Side-chain swaps in a minibinder against cytochrome c

The target is a cytochrome c from Alphaproteobacteria. Its binding site is built almost entirely from helices and mixes aromatic and aliphatic side chains with polar and charged ones.

Target sequence: MSYCTILPQLIAAALFLLGPSPAFAEELALPPGAETAGNALPGEIMLRAAPLMQAGRGDEATFWFYAGQLRWRSRLNGGPAQDPTGEPALFSSLFETLGPPINNWAFGDIPKLERTIDAVLLWDAHYPDPSLDPVVHERMRAGLRDLRDQIGREAGMIRAERASRGLENR

Starting minibinder, 67 residues: MDYEKEAKKVAKENGFTEKEQKDFAKFVLKYAKEEAKDEKDLEKKAKKYIEKYGSSFGYVLPYLLEL

Structures and binding changes alike come from a computational model assessing predicted interfaces, and none is measured. Each design applies swaps to the best binder so far, called the reference, and those swaps carry forward only if the design improves on it.

The first design sets Asn14→Gln and Tyr63→Asn against the starting reference: predicted advantage to the reference. Binder Tyr63, in the fourth helix, lies against target Asn103, Asn104 and Phe107 and hydrogen-bonds to target Arg162. The smaller asparagine reaches only the first of these. Binder Gln14 gains firmer contact with target Arg139, so losing the tyrosine seems the likelier cost, though the swaps are not separated.

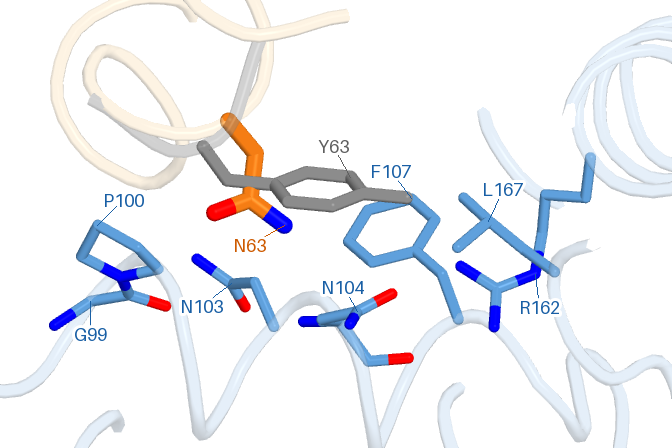
Tyr63→Asn, with the old side chain gray, the new one orange, and target residues including Asn103, Phe107 and Arg162 blue. Throughout, dashed lines are the polar contacts of just the one model drawn; the description keeps to bonds found in a majority of the models.

What Asn14→Glu does, basically, is leave predicted binding about as it was. Either side chain, in the binder's first helix, only grazes target Arg139 and Met140. Glutamate could in principle pair with the arginine, but no salt bridge appears.

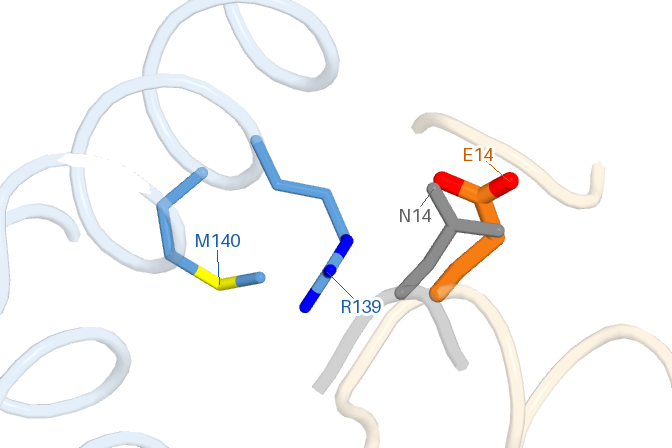
Asn14→Glu beside target Arg139 and Met140.

Bearing Tyr31→Lys and Lys52→Arg, the binder is predicted to bind more strongly, and this design becomes the reference. Binder position 31 has no lasting contact with the target before or after. Binder Arg52 keeps the lysine's salt bridge to target Glu154 and backbone hydrogen bond to target Gln150. The contacts do not explain the gain.

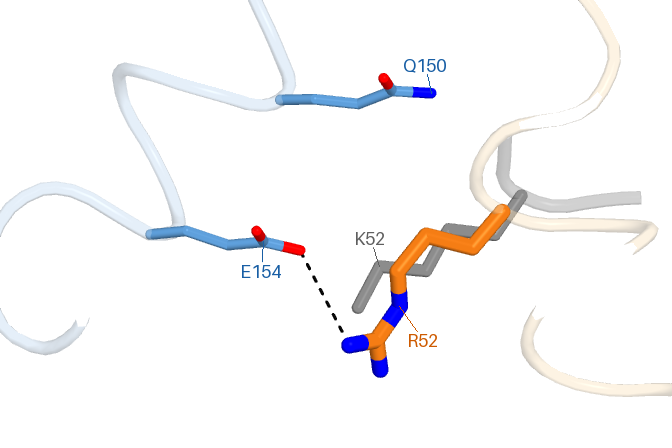
Lys52→Arg with target Gln150 and Glu154.

With Val60→Met and Leu67→Glu, modelled binding is essentially unaffected, so the reference stays. Methionine rests against target Phe107 and Leu147 as valine does, preserving a hydrophobic contact. At the binder's tip, glutamate gives up leucine's contacts with target Glu161 and Arg165. That loss is either cheap here or offset by other changes.

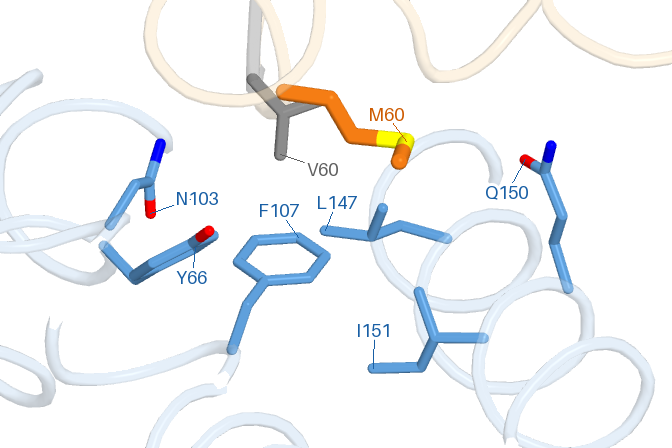
Val60→Met among target Tyr66, Phe107 and Leu147.

In silico, Tyr53→Leu with Tyr63→Ile should lower affinity for the target. Binder Leu53 still touches target Gln150 but has no hydroxyl to offer target Glu154. Binder Ile63 keeps target Asn103 and Asn104 while losing target Phe107 and the hydrogen bond to Arg162. Both swaps remove a ring and a polar tip, and either could account for the decline.

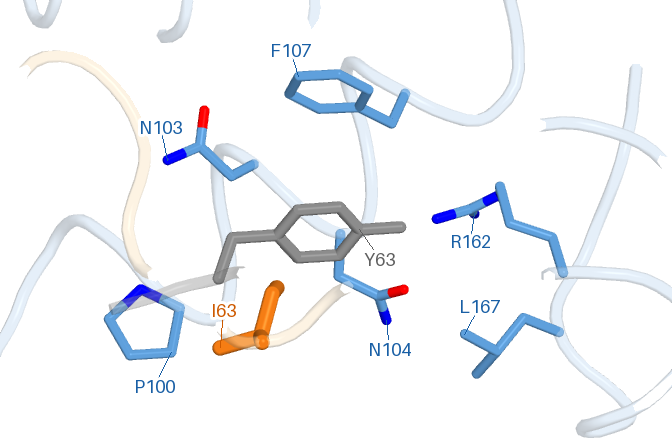
Tyr63→Ile near target Asn103, Asn104, Phe107 and Arg162.

Predicted affinity after Ser56→Thr stands about level with that of the reference. Both loop residues contact target Asp146 and Leu147 and hydrogen-bond to target Gln150. Threonine retains a hydroxyl and adds some packing against that glutamine, without evident benefit, so serine stays.

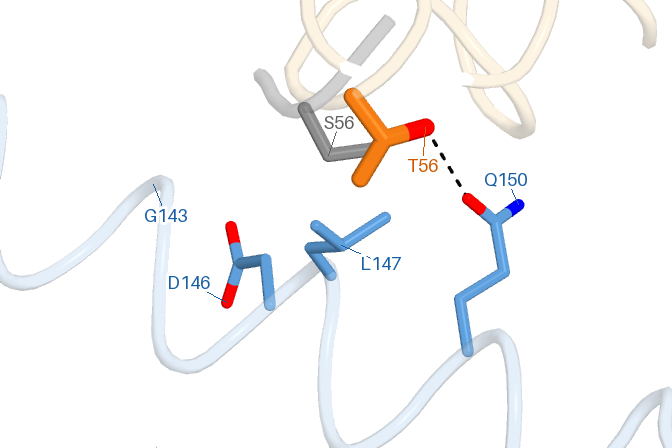
Ser56→Thr beside target Asp146, Leu147 and Gln150.

Lys19→Thr versus the reference: a tie in computed binding. Binder Lys19, in the second helix, forms a salt bridge with target Glu96, whereas threonine makes no persistent contact. The bridge seems to contribute little, perhaps because pairing two charges barely repays the cost of taking them out of water.

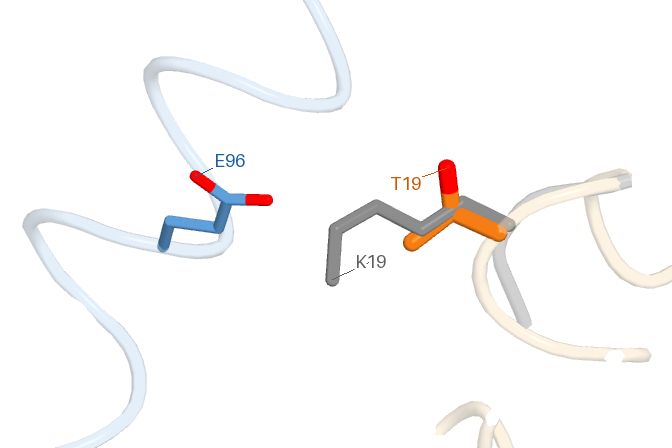
Lys19→Thr with target Glu96.

Glu66→Asp basically leaves modelled binding where it was. Binder Glu66 leans on target Pro100, while the shorter aspartate only brushes target Pro100 and Arg165. The glutamate's packing is therefore probably of minor value.

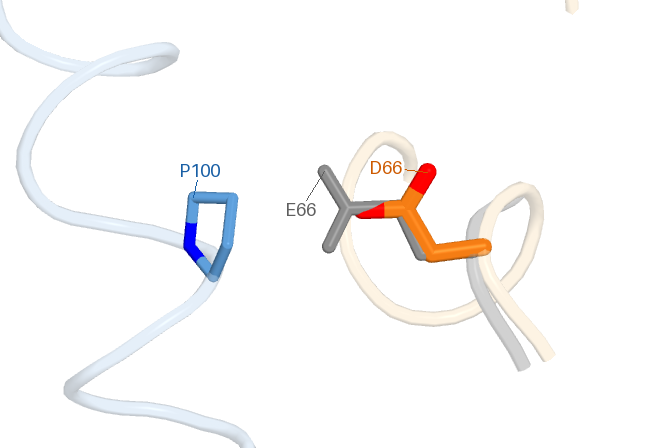
Glu66→Asp beside target Pro100.

Carrying Glu20→Asp and Glu66→Arg, the binder is expected to bind far more strongly, making this the new reference. Binder Arg66 keeps the contact with target Pro100. Binder Asp20 loses glutamate's salt bridge to target Arg73 and sits near the like charge of target Glu96, which looks unfavorable. However, the adjoining loop changes partners: binder Gly15 moves its backbone hydrogen bond from target Asn77 to Arg73, and binder Thr17 meets target Phe91 and Ser92. That adjustment may help, but neither swap can take sole credit.

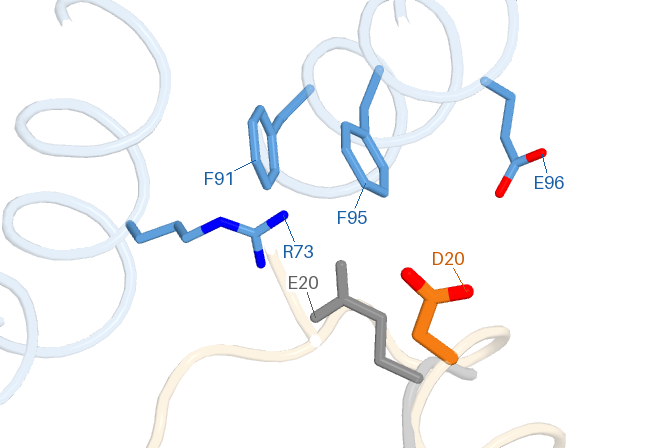
Glu20→Asp among target Arg73, Phe91, Phe95 and Glu96.

On the matter of Lys12→Asn and Leu67→Trp, predicted binding suffers greatly. Binder position 12 loses only a glancing contact with target Asn77. Binder Leu67 now nestles against target Glu161, Arg162 and Arg165, and tryptophan trades the Arg162 contact for target Ile158. The large ring may fit this patch poorly, although the other swap could contribute.

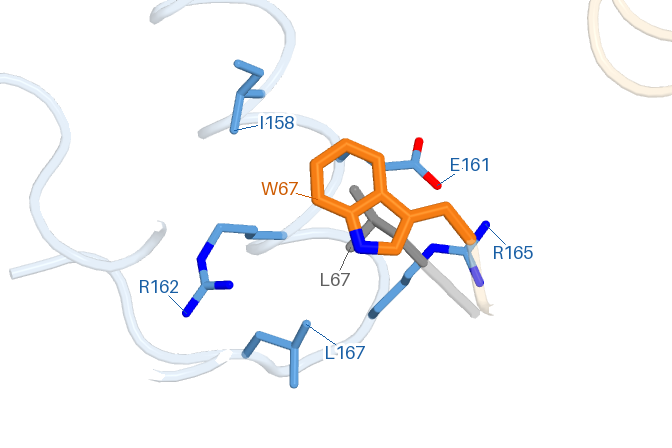
Leu67→Trp near target Ile158, Glu161, Arg162 and Arg165.

In silico, Asp20→Glu with Arg52→Lys should lower affinity sharply. Both swaps restore starting residues, and both recover salt bridges the reference lacks: binder Glu20 with target Arg73, and binder Lys52 with target Glu154. Meanwhile binder Gly15 returns to target Asn77, and binder Thr17 leaves target Ser92. The contacts give no clear reason for so large a drop, a caution against judging designs by their salt bridges.

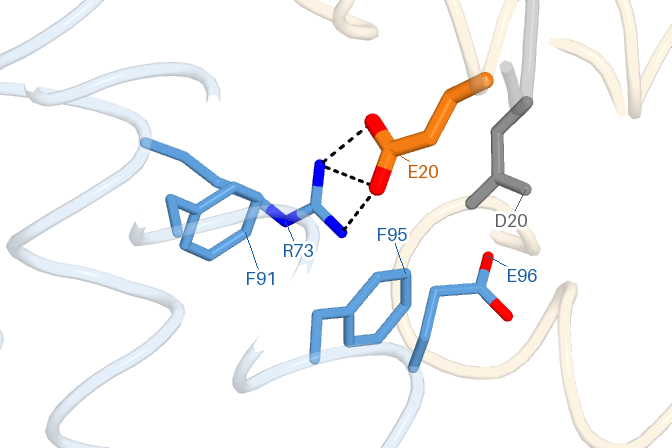
Asp20→Glu with target Arg73, Phe95 and Glu96.

Computed affinity after Ser56→Tyr and Val60→His stands far below that of the reference. Binder Tyr56 touches target Gln150 but loses serine's hydrogen bond to it. Binder His60 keeps target Phe107 and loses target Leu147, and binder Tyr53 also loses its contacts. Crowding at one position or a polar ring in hydrophobic surroundings at the other could be responsible, since the gentler threonine and methionine were tolerated.

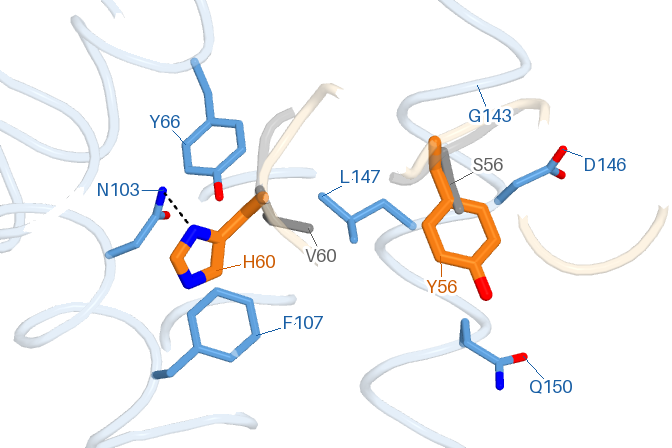
Ser56→Tyr and Val60→His among target Phe107, Asp146, Leu147 and Gln150.

Glu18→Asp and Ser55→Ala versus the reference: a large predicted advantage to the reference. Neither acid at binder position 18 engages the target steadily. Binder Ser55 hydrogen-bonds to target Asp146, a carboxylate well suited to accept from a hydroxyl, and alanine cannot replace that bond. This is the likelier cause, though aspartate might also weaken the binder's second helix.

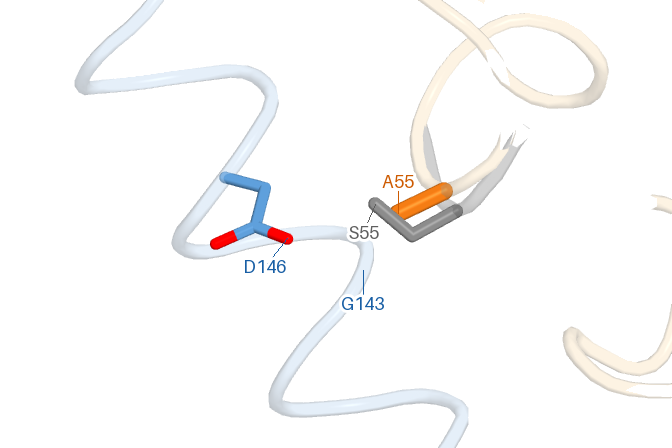
Ser55→Ala beside target Gly143 and Asp146.

What Tyr53→Phe and Tyr63→Trp do is greatly reduce modelled binding. Both new rings retain the tyrosines' packing partners, but binder position 53 loses its hydrogen bond to target Glu154, and position 63 its bond to target Arg162. Aromatic packing alone thus seems insufficient at one or both positions, though tryptophan's bulk may also matter.

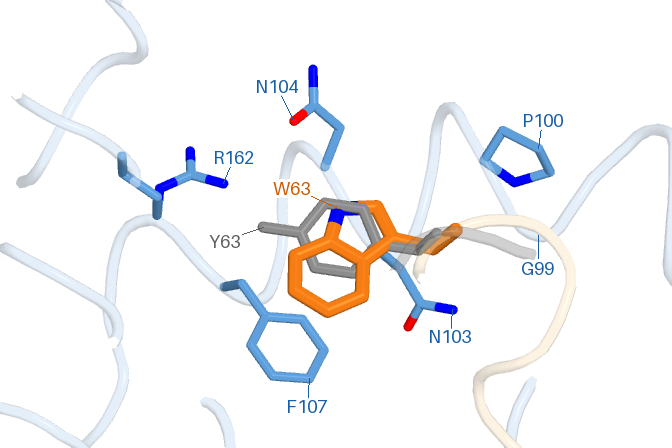
Tyr63→Trp near target Asn103, Asn104, Phe107 and Arg162.

Bearing Leu61→Ala, the binder is predicted to bind more strongly and becomes the reference. Leucine at this loop position has no stable target contact, yet the smaller alanine settles against target Phe95. Binder Phe16 also gains target Arg73 and Met140, so trimming the side chain may let the binder seat better. Binder Tyr53 loses its hydrogen bond to target Glu154, which suggests that this bond is dispensable.

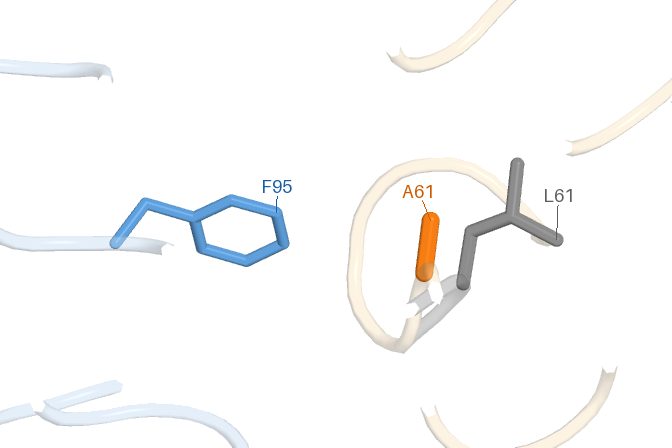
Leu61→Ala beside target Phe95.

With Tyr63→Trp and Leu67→Glu, computed binding suffers badly. Binder Trp63 again keeps the packing but lacks the hydrogen bond to target Arg162. Binder Glu67 abandons leucine's contacts with target Glu161, Arg162 and Arg165. Glutamate appeared in an earlier tie, which casts suspicion on tryptophan, but that comparison had a different reference and partner swap.

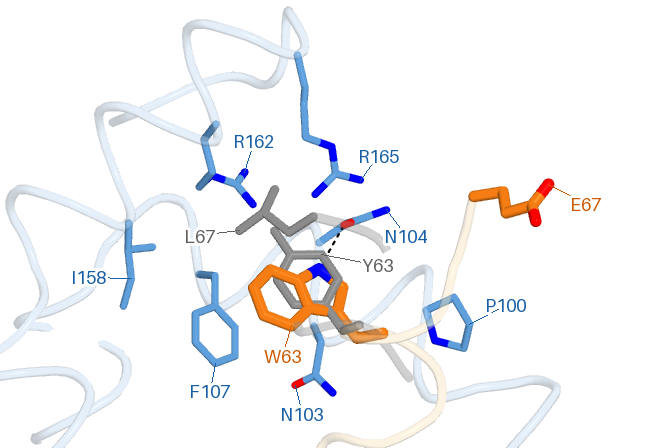
Tyr63→Trp and Leu67→Glu with target Phe107, Arg162 and Arg165.

In silico, Arg52→Glu with Leu67→Met should lower affinity substantially. Reversing the charge at binder position 52 replaces a salt bridge to target Glu154 with probable repulsion. Binder Met67 keeps target Glu161 but loses target Arg162 and the backbone hydrogen bond to Arg165. Binder Leu64 also slips off target Phe107. Both swaps plausibly contribute.

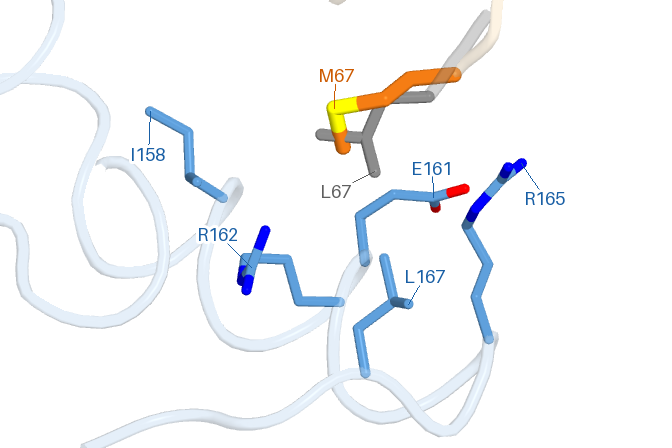
Leu67→Met near target Glu161, Arg162 and Arg165.

Expected affinity after Gly15→Asn and Leu67→Tyr stands far below that of the reference. Binder Asn15 retains the backbone hydrogen bond to target Asn77 and adds packing there and on target Met140. Binder Tyr67 exchanges target Glu161 and Arg162 for Leu167, and binder Leu64 again loses target Phe107. The cost may lie in these losses or in giving up glycine's flexibility.

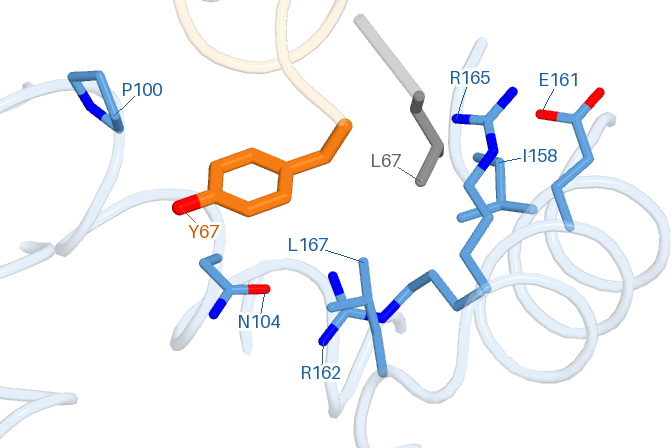
Leu67→Tyr among target Glu161, Arg162, Arg165 and Leu167.

Thr17→Trp and Leu67→Ile versus the reference: predicted advantage to the reference, by a wide margin. Binder Trp17 extends threonine's contact with target Phe91 to target Leu76 and Pro88. Binder Ile67 rests on target Arg165 in place of Glu161 and Arg162, and binder Leu64 parts from target Phe107. Leucine's particular shape may matter, or the bulky tryptophan may strain its loop.

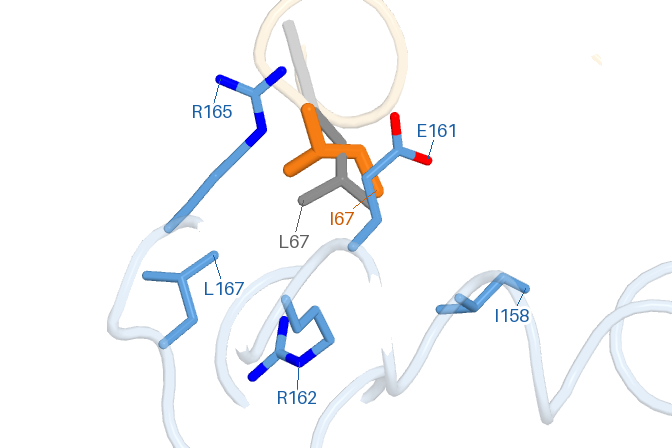
Leu67→Ile beside target Glu161, Arg162 and Arg165.

The best design overall carries Glu20→Asp, Tyr31→Lys, Lys52→Arg, Leu61→Ala and Glu66→Arg. It is predicted to bind far better than the start, and its interface is modelled with confidence.

Final sequence: MDYEKEAKKVAKENGFTEKDQKDFAKFVLKKAKEEAKDEKDLEKKAKKYIERYGSSFGYVAPYLLRL

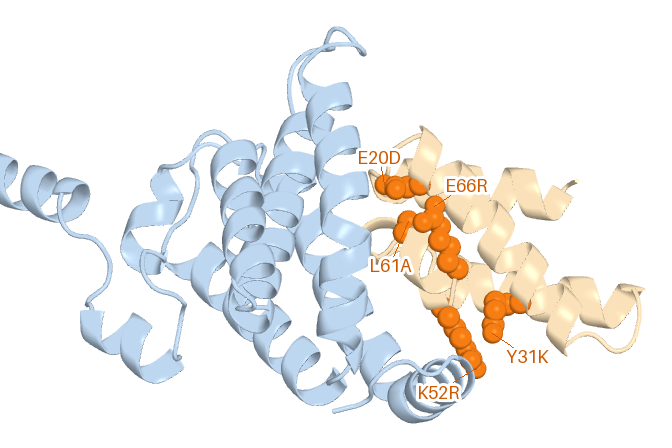
The final complex, with the target pale blue, the binder pale orange and side chains that differ from the start as orange spheres.

The predictions favor a binder whose loop from Ser55 to Ala61 fits closely against the target. That means small hydroxyl side chains at binder positions 55 and 56 beside target Asp146, a hydrophobic residue at 60 against target Phe107 and Leu147, and alanine at 61 against target Phe95. Within this loop, binder Gly58 and Tyr59 hydrogen-bond through their backbones to target Arg73 and Gln69, respectively, although neither is varied.

Toward the binder's end, the predictions favor tyrosine at 63, combining a ring for target Phe107 with a hydroxyl for target Arg162, and leucine at 67 against target Glu161 and Arg162. Elsewhere they favor keeping binder Asp20 and Arg52, which in the final model form salt bridges with target Arg73 and Glu154, along with the accompanying binder Lys31 and Arg66.

The changes to avoid in the binder are an acid at 52, loss of the hydroxyl at 55, bulky or polar rings at 56 and 60, and replacement of Tyr63 or Leu67. These warnings rest on paired swaps, so each is an inference. Extra bulk and extra salt bridges do not reliably improve predicted binding at this site.